Reshaping an antibody against a bacterial DUF1830 protein

The starting design is an antibody Fv, a pair of heavy-chain and light-chain variable domains, and it has no reliably predicted place on its target, a bacterial DUF1830 domain-containing protein. Every structure and outcome here comes from computational prediction, with nothing measured in an assay.

Target sequence: MLKFNLETSFVVCINNQEYQASLEVRKIYQIIPDSRAAEHQFIRVIDESGEDYLYPVAYFVPIELPKAVEVIFA

Starting design: VH: EVQLQQSGPVLVKPGASVKISCKASGYIFTRYDMHWVRQSNGKSLEWIGRIHSILDEQSYKHNFKDKASLTVDKSSSTAYMELHSLTSEDSAVYYCARDKIRYWGQGTTLTVSS VL: QAVVTQESALTTSPGETVTLTCRSSTGSASLLYNVNWVQEKPDHLFTGLIAGRSYKFPGVPARFSGSLIGDKAALTITGAQTEDEAIYFCALKYDGVHVFGGGTKLTVL

Here is the predicted structure of the unmutated complex.
């Protein structure tokens, strides 16, 4: 089971309640590491707008991506 | 329904400080940033700054860094902006706005008059 | 410091398609991926319409759309209605700071 840490770069959205304007369930998002947010159970995610925002960590699952997929997010 | 209810209009003299409130309802307050914007001359909009409701992380436009102080009270779901050392150039309507500036408060008219 | 430029005023008629534009003084296309469009109706009634590249908020009428046209962000109203008469602002984000354009007064006659 993957856990969130400073090296986590990608997550899958599993819940978008109250965030339907910015997140789609089952979609992969890139994150920006933020240890202060993690201390409060939040994660900094680059959402559908292309901006980074804080979201509840419980709305996501970390995922490891093949290199070919990672380059799409660059 | 998301609502942002701001405090009422304020008339003050130059040099004063004021604190404008923005009470949020209809959503979980700690999940979203609060932005502050002012409208001068009935048209020009200036972004002042934002505060993260959970982290108290603040950022300001450079020219407002010494003018405005942003805070939140998580227990009352209320954001505050304190404005300092007011001059007549600070007379404007001030708004709070949530999220990606989607939901706006009704505005607070500030008049600074000698 | 970037300046964001919009048309000062545009006039259209009910049923017509009108496009409002938003341009950065830097001309950087990358800034156009982080655009907010906001509508101001009479009595200081502000609401967001579009964020990011072209994401339309739920509840915004279908006739509104966001896009990129060359070096400009664009808000298009397909089949304008009289209730669309308003001032429309765009804002671009630079390193966590939002910069508003001067607003476009749209008149629908």
């Amino acid at each position: 089971m993957l856990k969130f840490n400073l090296e986590t770069s990608f997550v899958v959205c599993i819940n978008n309640q109250e965030y339907q304007a910015s997140l789609e369930v089952r979609k992969i998002y890139q994150i920006i590491p933020d240890s202060r947010a993690a201390e409060h159970q939040f994660i900094r995610v680059i959402d559908e707008s292309g901006e980074d925002y804080l979201y509840p960590v419980a709305y996501f699952v970390p995922i490891e991506l093949p290199k070919a997929v990672e380059v799409i997010f660059a | 329904e998301v609502q942002l209810q701001q405090s009422g209009p304020v008339l003050v003299k130059p040099g004063a400080s004021v604190k404008i409130s923005c009470k949020a309802s209809g959503y979980i307050f700690t999940r979203y940033d609060m932005h502050w914007v002012r409208q001068s001359n009935g048209k020009s909009l200036e972004w002042i700054g934002r505060i993260h409701s959970i982290l108290d992380e603040q950022s300001y436009k450079h020219n407002f860094k010494d003018k405005a102080s942003l805070t939140v009270d998580k227990s009352s779901s209320t954001a505050y902006m304190e404005l300092h050392s007011l001059t007549s150039e600070d007379s404007a309507v001030y708004y709070c706005a949530r999220d990606k500036i989607r939901y706006w408060g009704q505005g607070t008219t500030l008049t600074v008059s000698s | 410091q970037a300046v964001v430029t919009q048309e000062s005023a545009l006039t259209t008629s009910p049923g017509e398609t009108v496009t409002l534009t938003c341009r950065s003084s830097t001309g950087s296309a990358s800034l156009l991926y982080n655009v907010n469009w906001v509508q101001e109706k009479p009595d200081h009634l502000f609401t967001g319409l579009i964020a990011g590249r072209s994401y339309k908020f739920p509840g915004v009428p279908a006739r509104f759309s966001g896009s990129l046209i060359g070096d400009k962000a664009a808000l298009t109203i397909t089949g304008a209605q009289t209730e669309d008469e308003a001032i429309y602002f765009c804002a671009l984000k630079y390193d966590g700071v939002h910069v508003f354009g001067g607003g476009t007064k749209l008149t629908v006659l």

Residues are numbered sequentially along each chain, not by an antibody scheme. Each mutant is compared with the baseline, the best design so far.

Q: What does light-chain Ser28→Ala/Lys93→Phe do?

A: The mutant ranks lower, and the starting design stays the baseline. Both changes remove polar groups, one in CDR-L1 and one in CDR-L3, but neither design docks convincingly, so contacts cannot explain the result.

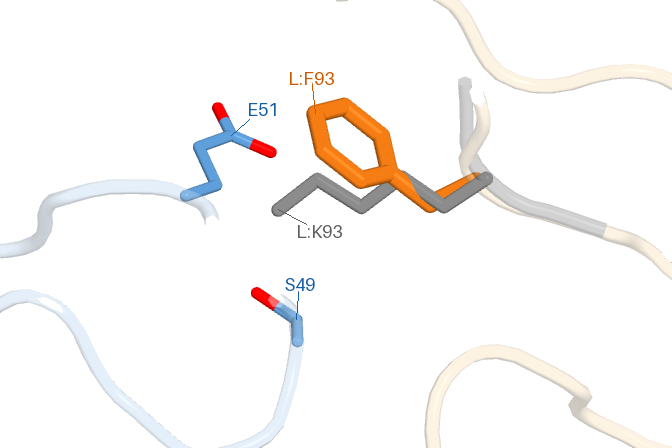
Light-chain Lys93→Phe near target Ser49 and Glu51, with the old binder laid onto the new pose, the old side chain gray, the new one orange and target residues blue. The close-ups each come from a single predicted structure, whose polar contacts are dashed; the text counts only contacts that most of the models share.

Q: How does heavy-chain Leu55→Ile fare?

A: Predicted affinity increases, and the change is kept. The antibody now takes a definite position, with this CDR-H2 isoleucine against target Ala37, His40 and Leu54. Isoleucine branches closer to the backbone than leucine, a shape that may suit this meeting of helix and strand.

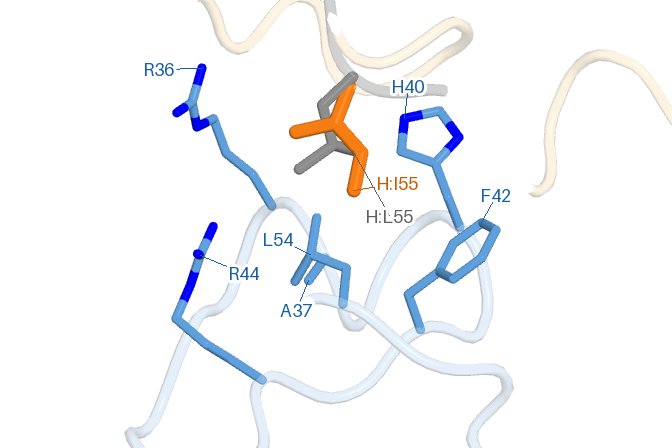
Heavy-chain Leu55→Ile with target Arg36, Ala37, His40, Phe42, Arg44 and Leu54.

Q: What about heavy-chain His52→Phe with light-chain His98→Trp?

A: This is a better predicted binder, and both changes carry forward. Heavy-chain His52 lies against target Phe42 and Leu54, whereas the phenylalanine meets Tyr53 and Leu54, plausible partners for a nonpolar ring. Light-chain position 98 has no consistent contact before or after.

Elsewhere, heavy-chain Asp33 gains packing and a hydrogen bond with target Tyr53, light-chain Tyr33 meets target Glu48, and heavy-chain Lys100 loses its hydrogen bond to target Ser22. Neither change can be credited alone.

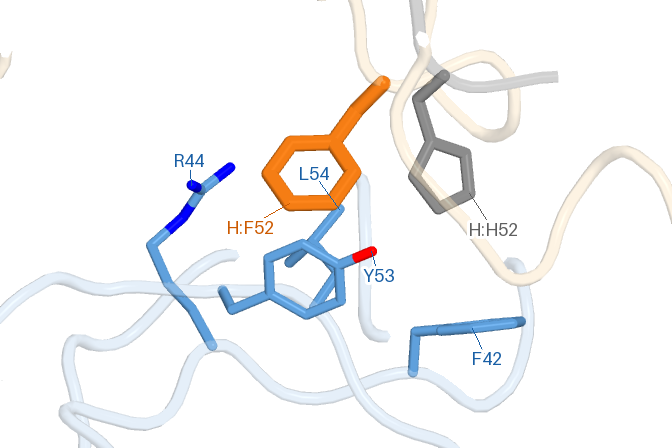
Heavy-chain His52→Phe with target Phe42, Arg44, Tyr53 and Leu54.

Q: What happens with light-chain Gly52→Val?

A: It is predicted to boost binding and joins the baseline. This CDR-L2 glycine only grazes target Ala21, while valine rests against target Glu48 and Ser49, probably filling space beside that loop.

Hydrogen bonds shift too. Heavy-chain Arg31 gains one to target Tyr59, while heavy-chain Tyr32 and light-chain Arg53 reach the target backbone at Glu18 and Glu48, respectively. Light-chain Asn34 loses its bond to the backbone of target Ser49.

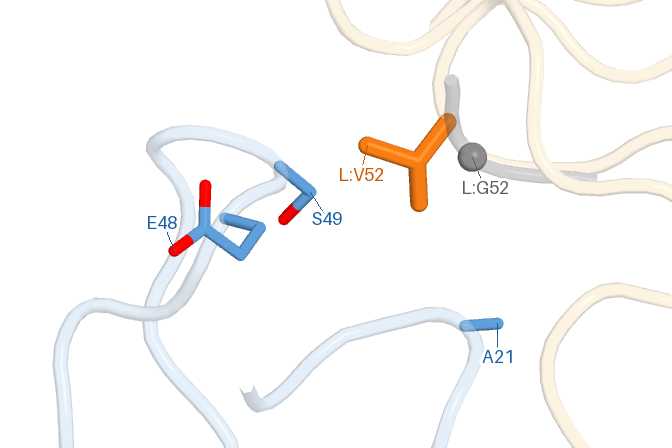
Light-chain Gly52→Val with target Ala21, Glu48 and Ser49.

Q: Where does heavy-chain Tyr32→Pro/Asp33→Ser/Ile54→Leu land?

A: It ranks far lower and is dropped. In the baseline, Tyr32 engages target Glu18 and Tyr19, Asp33 hydrogen-bonds to target Tyr53, and Ile54 sits on target His40 and Phe42. The mutant can no longer be placed reliably. Proline restricts the backbone and may distort CDR-H1, though any of the changes could contribute.

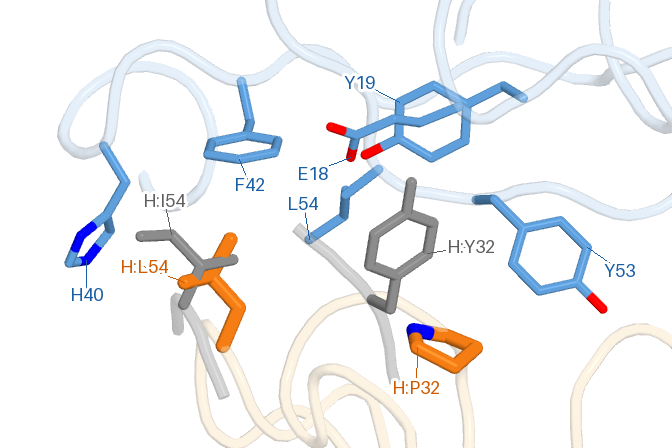
Heavy-chain Tyr32→Pro/Ile54→Leu with target Glu18, Tyr19, His40, Phe42, Tyr53 and Leu54.

Q: What is the effect of light-chain Tyr33→Ile?

A: Predicted affinity is about the same, so the baseline stands. The tyrosine brushes target Glu48, and isoleucine only skims target Ser49, suggesting a peripheral position. Heavy-chain Lys100 gains a salt bridge to target Asp47 without evident benefit.

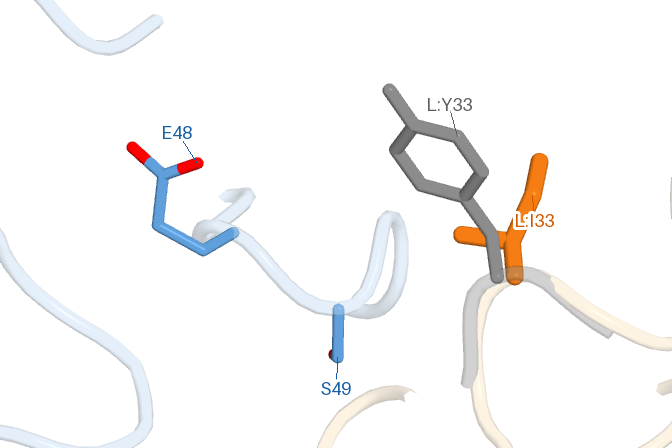
Light-chain Tyr33→Ile with target Glu48 and Ser49.

Q: How does heavy-chain Ile54→Val compare?

A: It ranks about level, and isoleucine stays. Both side chains nestle against target His40 and Phe42, so the extra carbon of isoleucine appears dispensable.

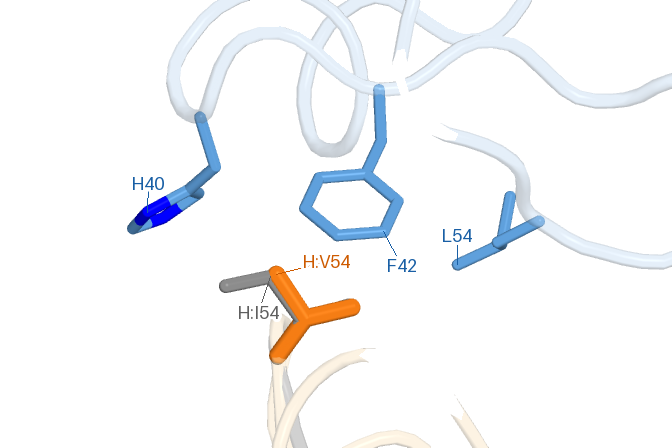
Heavy-chain Ile54→Val with target His40, Phe42 and Leu54.

Q: What comes of heavy-chain Tyr32→His/Asp33→Ala/Ile101→Glu?

A: Predicted affinity increases, and all three changes are kept. His32 lies against target Glu18 and Tyr19, without tyrosine's hydrogen bond to the Glu18 backbone. Ala33 gives up aspartate's side-chain hydrogen bond to target Tyr53 but keeps the packing and the bond from its own backbone. Position 101 has no lasting contact either way, although neighboring heavy-chain Lys100 now touches target Ser22.

Alanine may avoid the cost of burying a charge, but the contacts do not reveal which change matters.

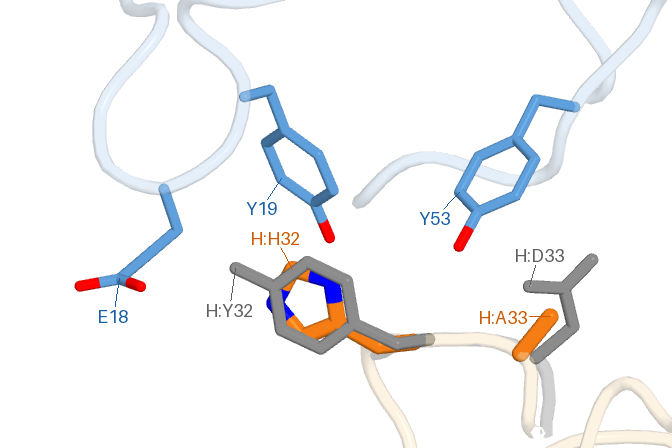
Heavy-chain Tyr32→His/Asp33→Ala with target Glu18, Tyr19 and Tyr53.

Q: And heavy-chain Phe52→Tyr/Ile55→Val/Arg98→Asn?

A: This mutant is a poorer predicted binder and is set aside. Tyr52 keeps phenylalanine's contacts and adds a hydrogen bond to the backbone of target Leu54. Val55 keeps isoleucine's and adds target Ala37 and His40, while Asn98 loses arginine's faint touch on target Glu18. Heavy-chain His32 and light-chain Asn34 gain hydrogen bonds to target Glu18 and Tyr53, respectively.

However, heavy-chain Ala33 and Asp99 both lose their hold on target Tyr53. That may outweigh the new hydrogen bonds, which often just replace bonds to water.

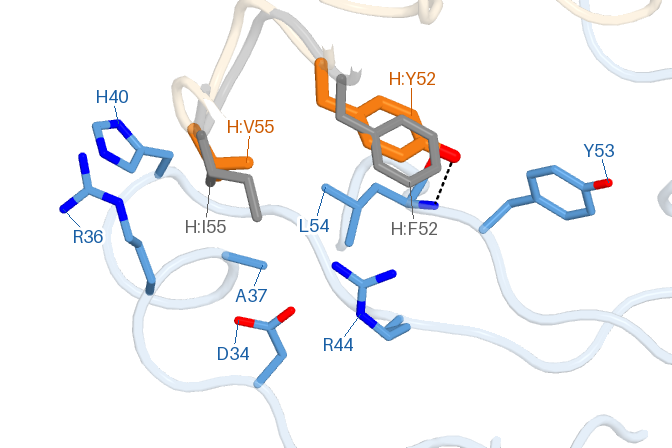
Heavy-chain Phe52→Tyr/Ile55→Val with target residues including Arg36, Ala37, His40, Tyr53 and Leu54.

Q: What does heavy-chain Arg31→Asp do?

A: Predicted binding hardly moves, and arginine stays. Aspartate loses the contact with target Pro56 but keeps the hydrogen bond from its own backbone to target Tyr19. That may be why even a charge reversal is tolerated.

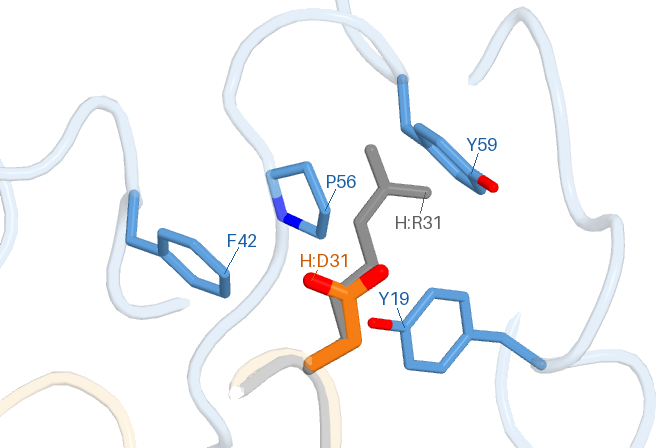
Heavy-chain Arg31→Asp with target Tyr19, Phe42, Pro56 and Tyr59.

Q: How does heavy-chain Arg31→Gly/Ile54→Val fare?

A: It ranks alongside the baseline and is not adopted. Glycine likewise loses target Pro56 and retains the backbone bond to target Tyr19, further evidence that this side chain matters little. Val54 still meets target His40 and Phe42, and heavy-chain Ile55 picks up target Ala37.

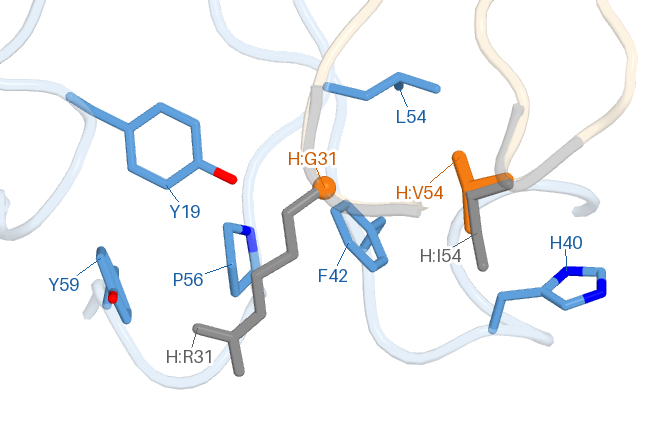
Heavy-chain Arg31→Gly/Ile54→Val with target residues including Tyr19, His40, Phe42 and Pro56.

Q: What about heavy-chain Ile55→Met?

A: Predicted affinity is essentially unchanged, so isoleucine remains. Methionine preserves the backbone hydrogen bond to target Arg36 and the packing against target Arg36 and Leu54. It also reaches target Ala37 and His40, a gain perhaps offset by the cost of ordering a flexible side chain.

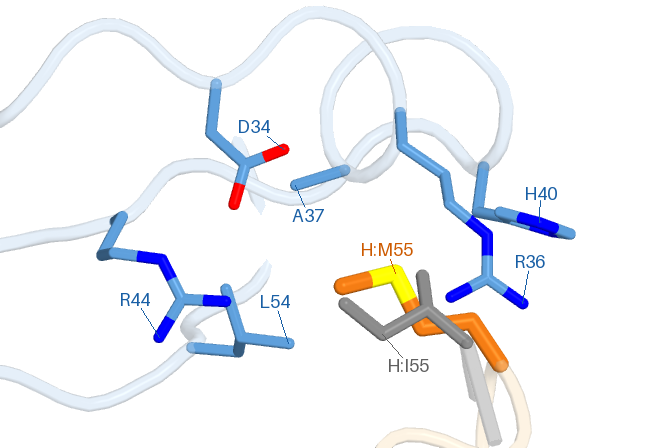
Heavy-chain Ile55→Met with target Asp34, Arg36, Ala37, His40, Arg44 and Leu54.

Q: What happens with light-chain Lys93→Trp?

A: The mutant ranks higher and becomes the baseline. Lysine lies against target Glu51, while the broad tryptophan ring covers both Gly50 and Glu51. Heavy-chain Arg50 gains salt bridges to target Glu51 and Asp52, plus a hydrogen bond to the Asp52 backbone. Light-chain Arg53 loses its bond to the backbone of target Glu48.

Tryptophan may help seat this acidic stretch against the heavy chain. The earlier phenylalanine here came with a second change in a design with no settled position, so it says little about aromatic rings in general.

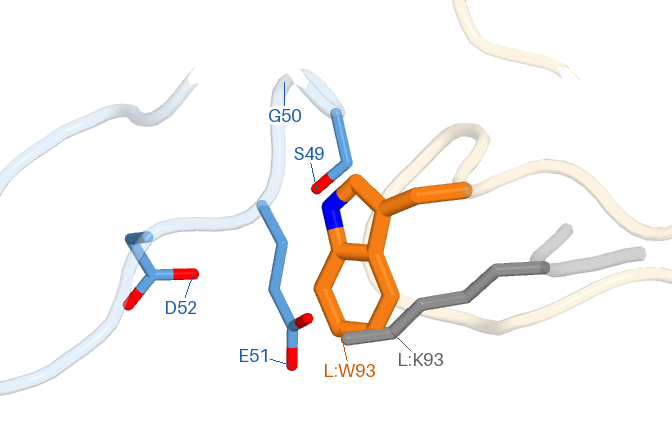
Light-chain Lys93→Trp with target Ser49, Gly50, Glu51 and Asp52.

Q: What comes of heavy-chain Ile55→Gln/Asp56→Gly with light-chain Tyr55→His?

A: The combination is predicted to diminish binding sharply and is discarded. The antibody sits differently. Heavy-chain position 55 trades its hold on target Arg36, His40 and Leu54 for a glancing touch on Glu48, and light-chain position 55 loses target Gln20 and Ala21. Heavy-chain position 56 has no consistent contact in either design, though glycine could loosen the loop. Weakening two packing sites at once is a plausible cause.

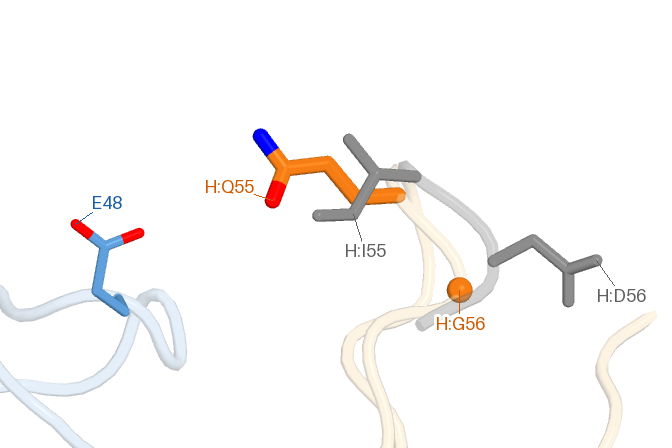
Heavy-chain Ile55→Gln/Asp56→Gly near target Glu48, with the old binder laid onto the new pose.

Q: How does heavy-chain Ile54→Lys/Ile55→Met compare?

A: Predicted affinity decreases greatly, and the baseline holds. Lys54 still lies against target His40 and Phe42. Met55 keeps isoleucine's packing and adds target Ala37, but loses the backbone hydrogen bond to target Arg36. Since methionine alone is neutral on an earlier baseline, suspicion falls on lysine, whose charge may be costly beside these rings. It is not tested alone, however.

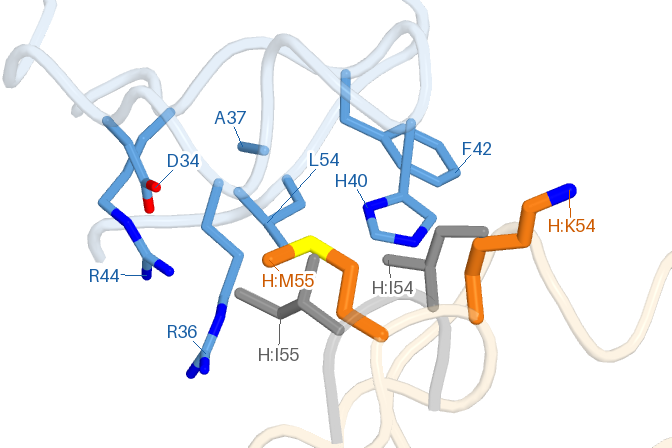
Heavy-chain Ile54→Lys/Ile55→Met with target residues including Arg36, Ala37, His40, Phe42 and Leu54.

The best design overall carries heavy-chain Tyr32→His/Asp33→Ala/His52→Phe/Leu55→Ile/Ile101→Glu and light-chain Gly52→Val/Lys93→Trp/His98→Trp. It ranks far above the start, and its interface is predicted with confidence.

Final design: VH: EVQLQQSGPVLVKPGASVKISCKASGYIFTRHAMHWVRQSNGKSLEWIGRIFSIIDEQSYKHNFKDKASLTVDKSSSTAYMELHSLTSEDSAVYYCARDKERYWGQGTTLTVSS VL: QAVVTQESALTTSPGETVTLTCRSSTGSASLLYNVNWVQEKPDHLFTGLIAVRSYKFPGVPARFSGSLIGDKAALTITGAQTEDEAIYFCALWYDGVWVFGGGTKLTVL

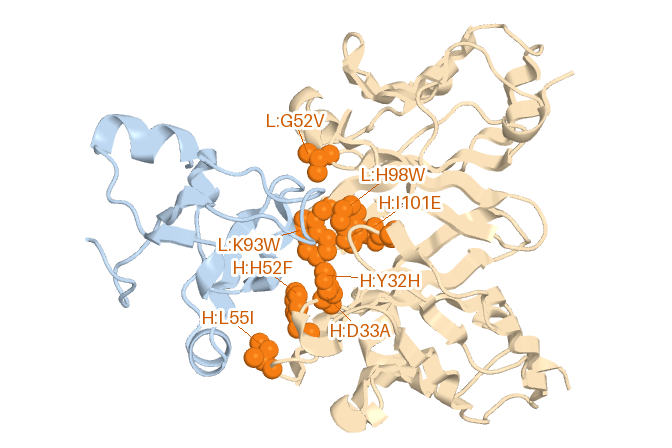
The final complex, with the target pale blue, the binder pale orange and side chains that differ from the start as orange spheres.

Against this target, the predictions favor nonpolar CDR-H2 side chains on the patch around target His40, Phe42, Tyr53 and Leu54. On the heavy chain, that means phenylalanine at 52, isoleucine or valine at 54, and isoleucine or methionine at 55. In CDR-H1, they favor backbone hydrogen bonds from positions 31 and 33 to target Tyr19 and Tyr53. The side chain at 31 can vary, while histidine at 32 and alanine at 33 are supported only as part of a group.

Along the target's acidic stretch from Asp47 to Asp52, the predictions favor packing from light-chain Val52 and Trp93, with positive charge from heavy-chain Arg50 and Lys100. Light-chain Trp98 also ends up against target Ser49 and Glu51, light-chain Tyr55 covers target Gln20 and Ala21, and heavy-chain Glu57 pairs with target Arg44.

The cautions are less certain, because each comes from combined changes. The predictions argue against proline at heavy-chain 32, lysine at heavy-chain 54, more polar residues at position 55 of both chains together, and new hydrogen bonds that come at the expense of packing against target Tyr53.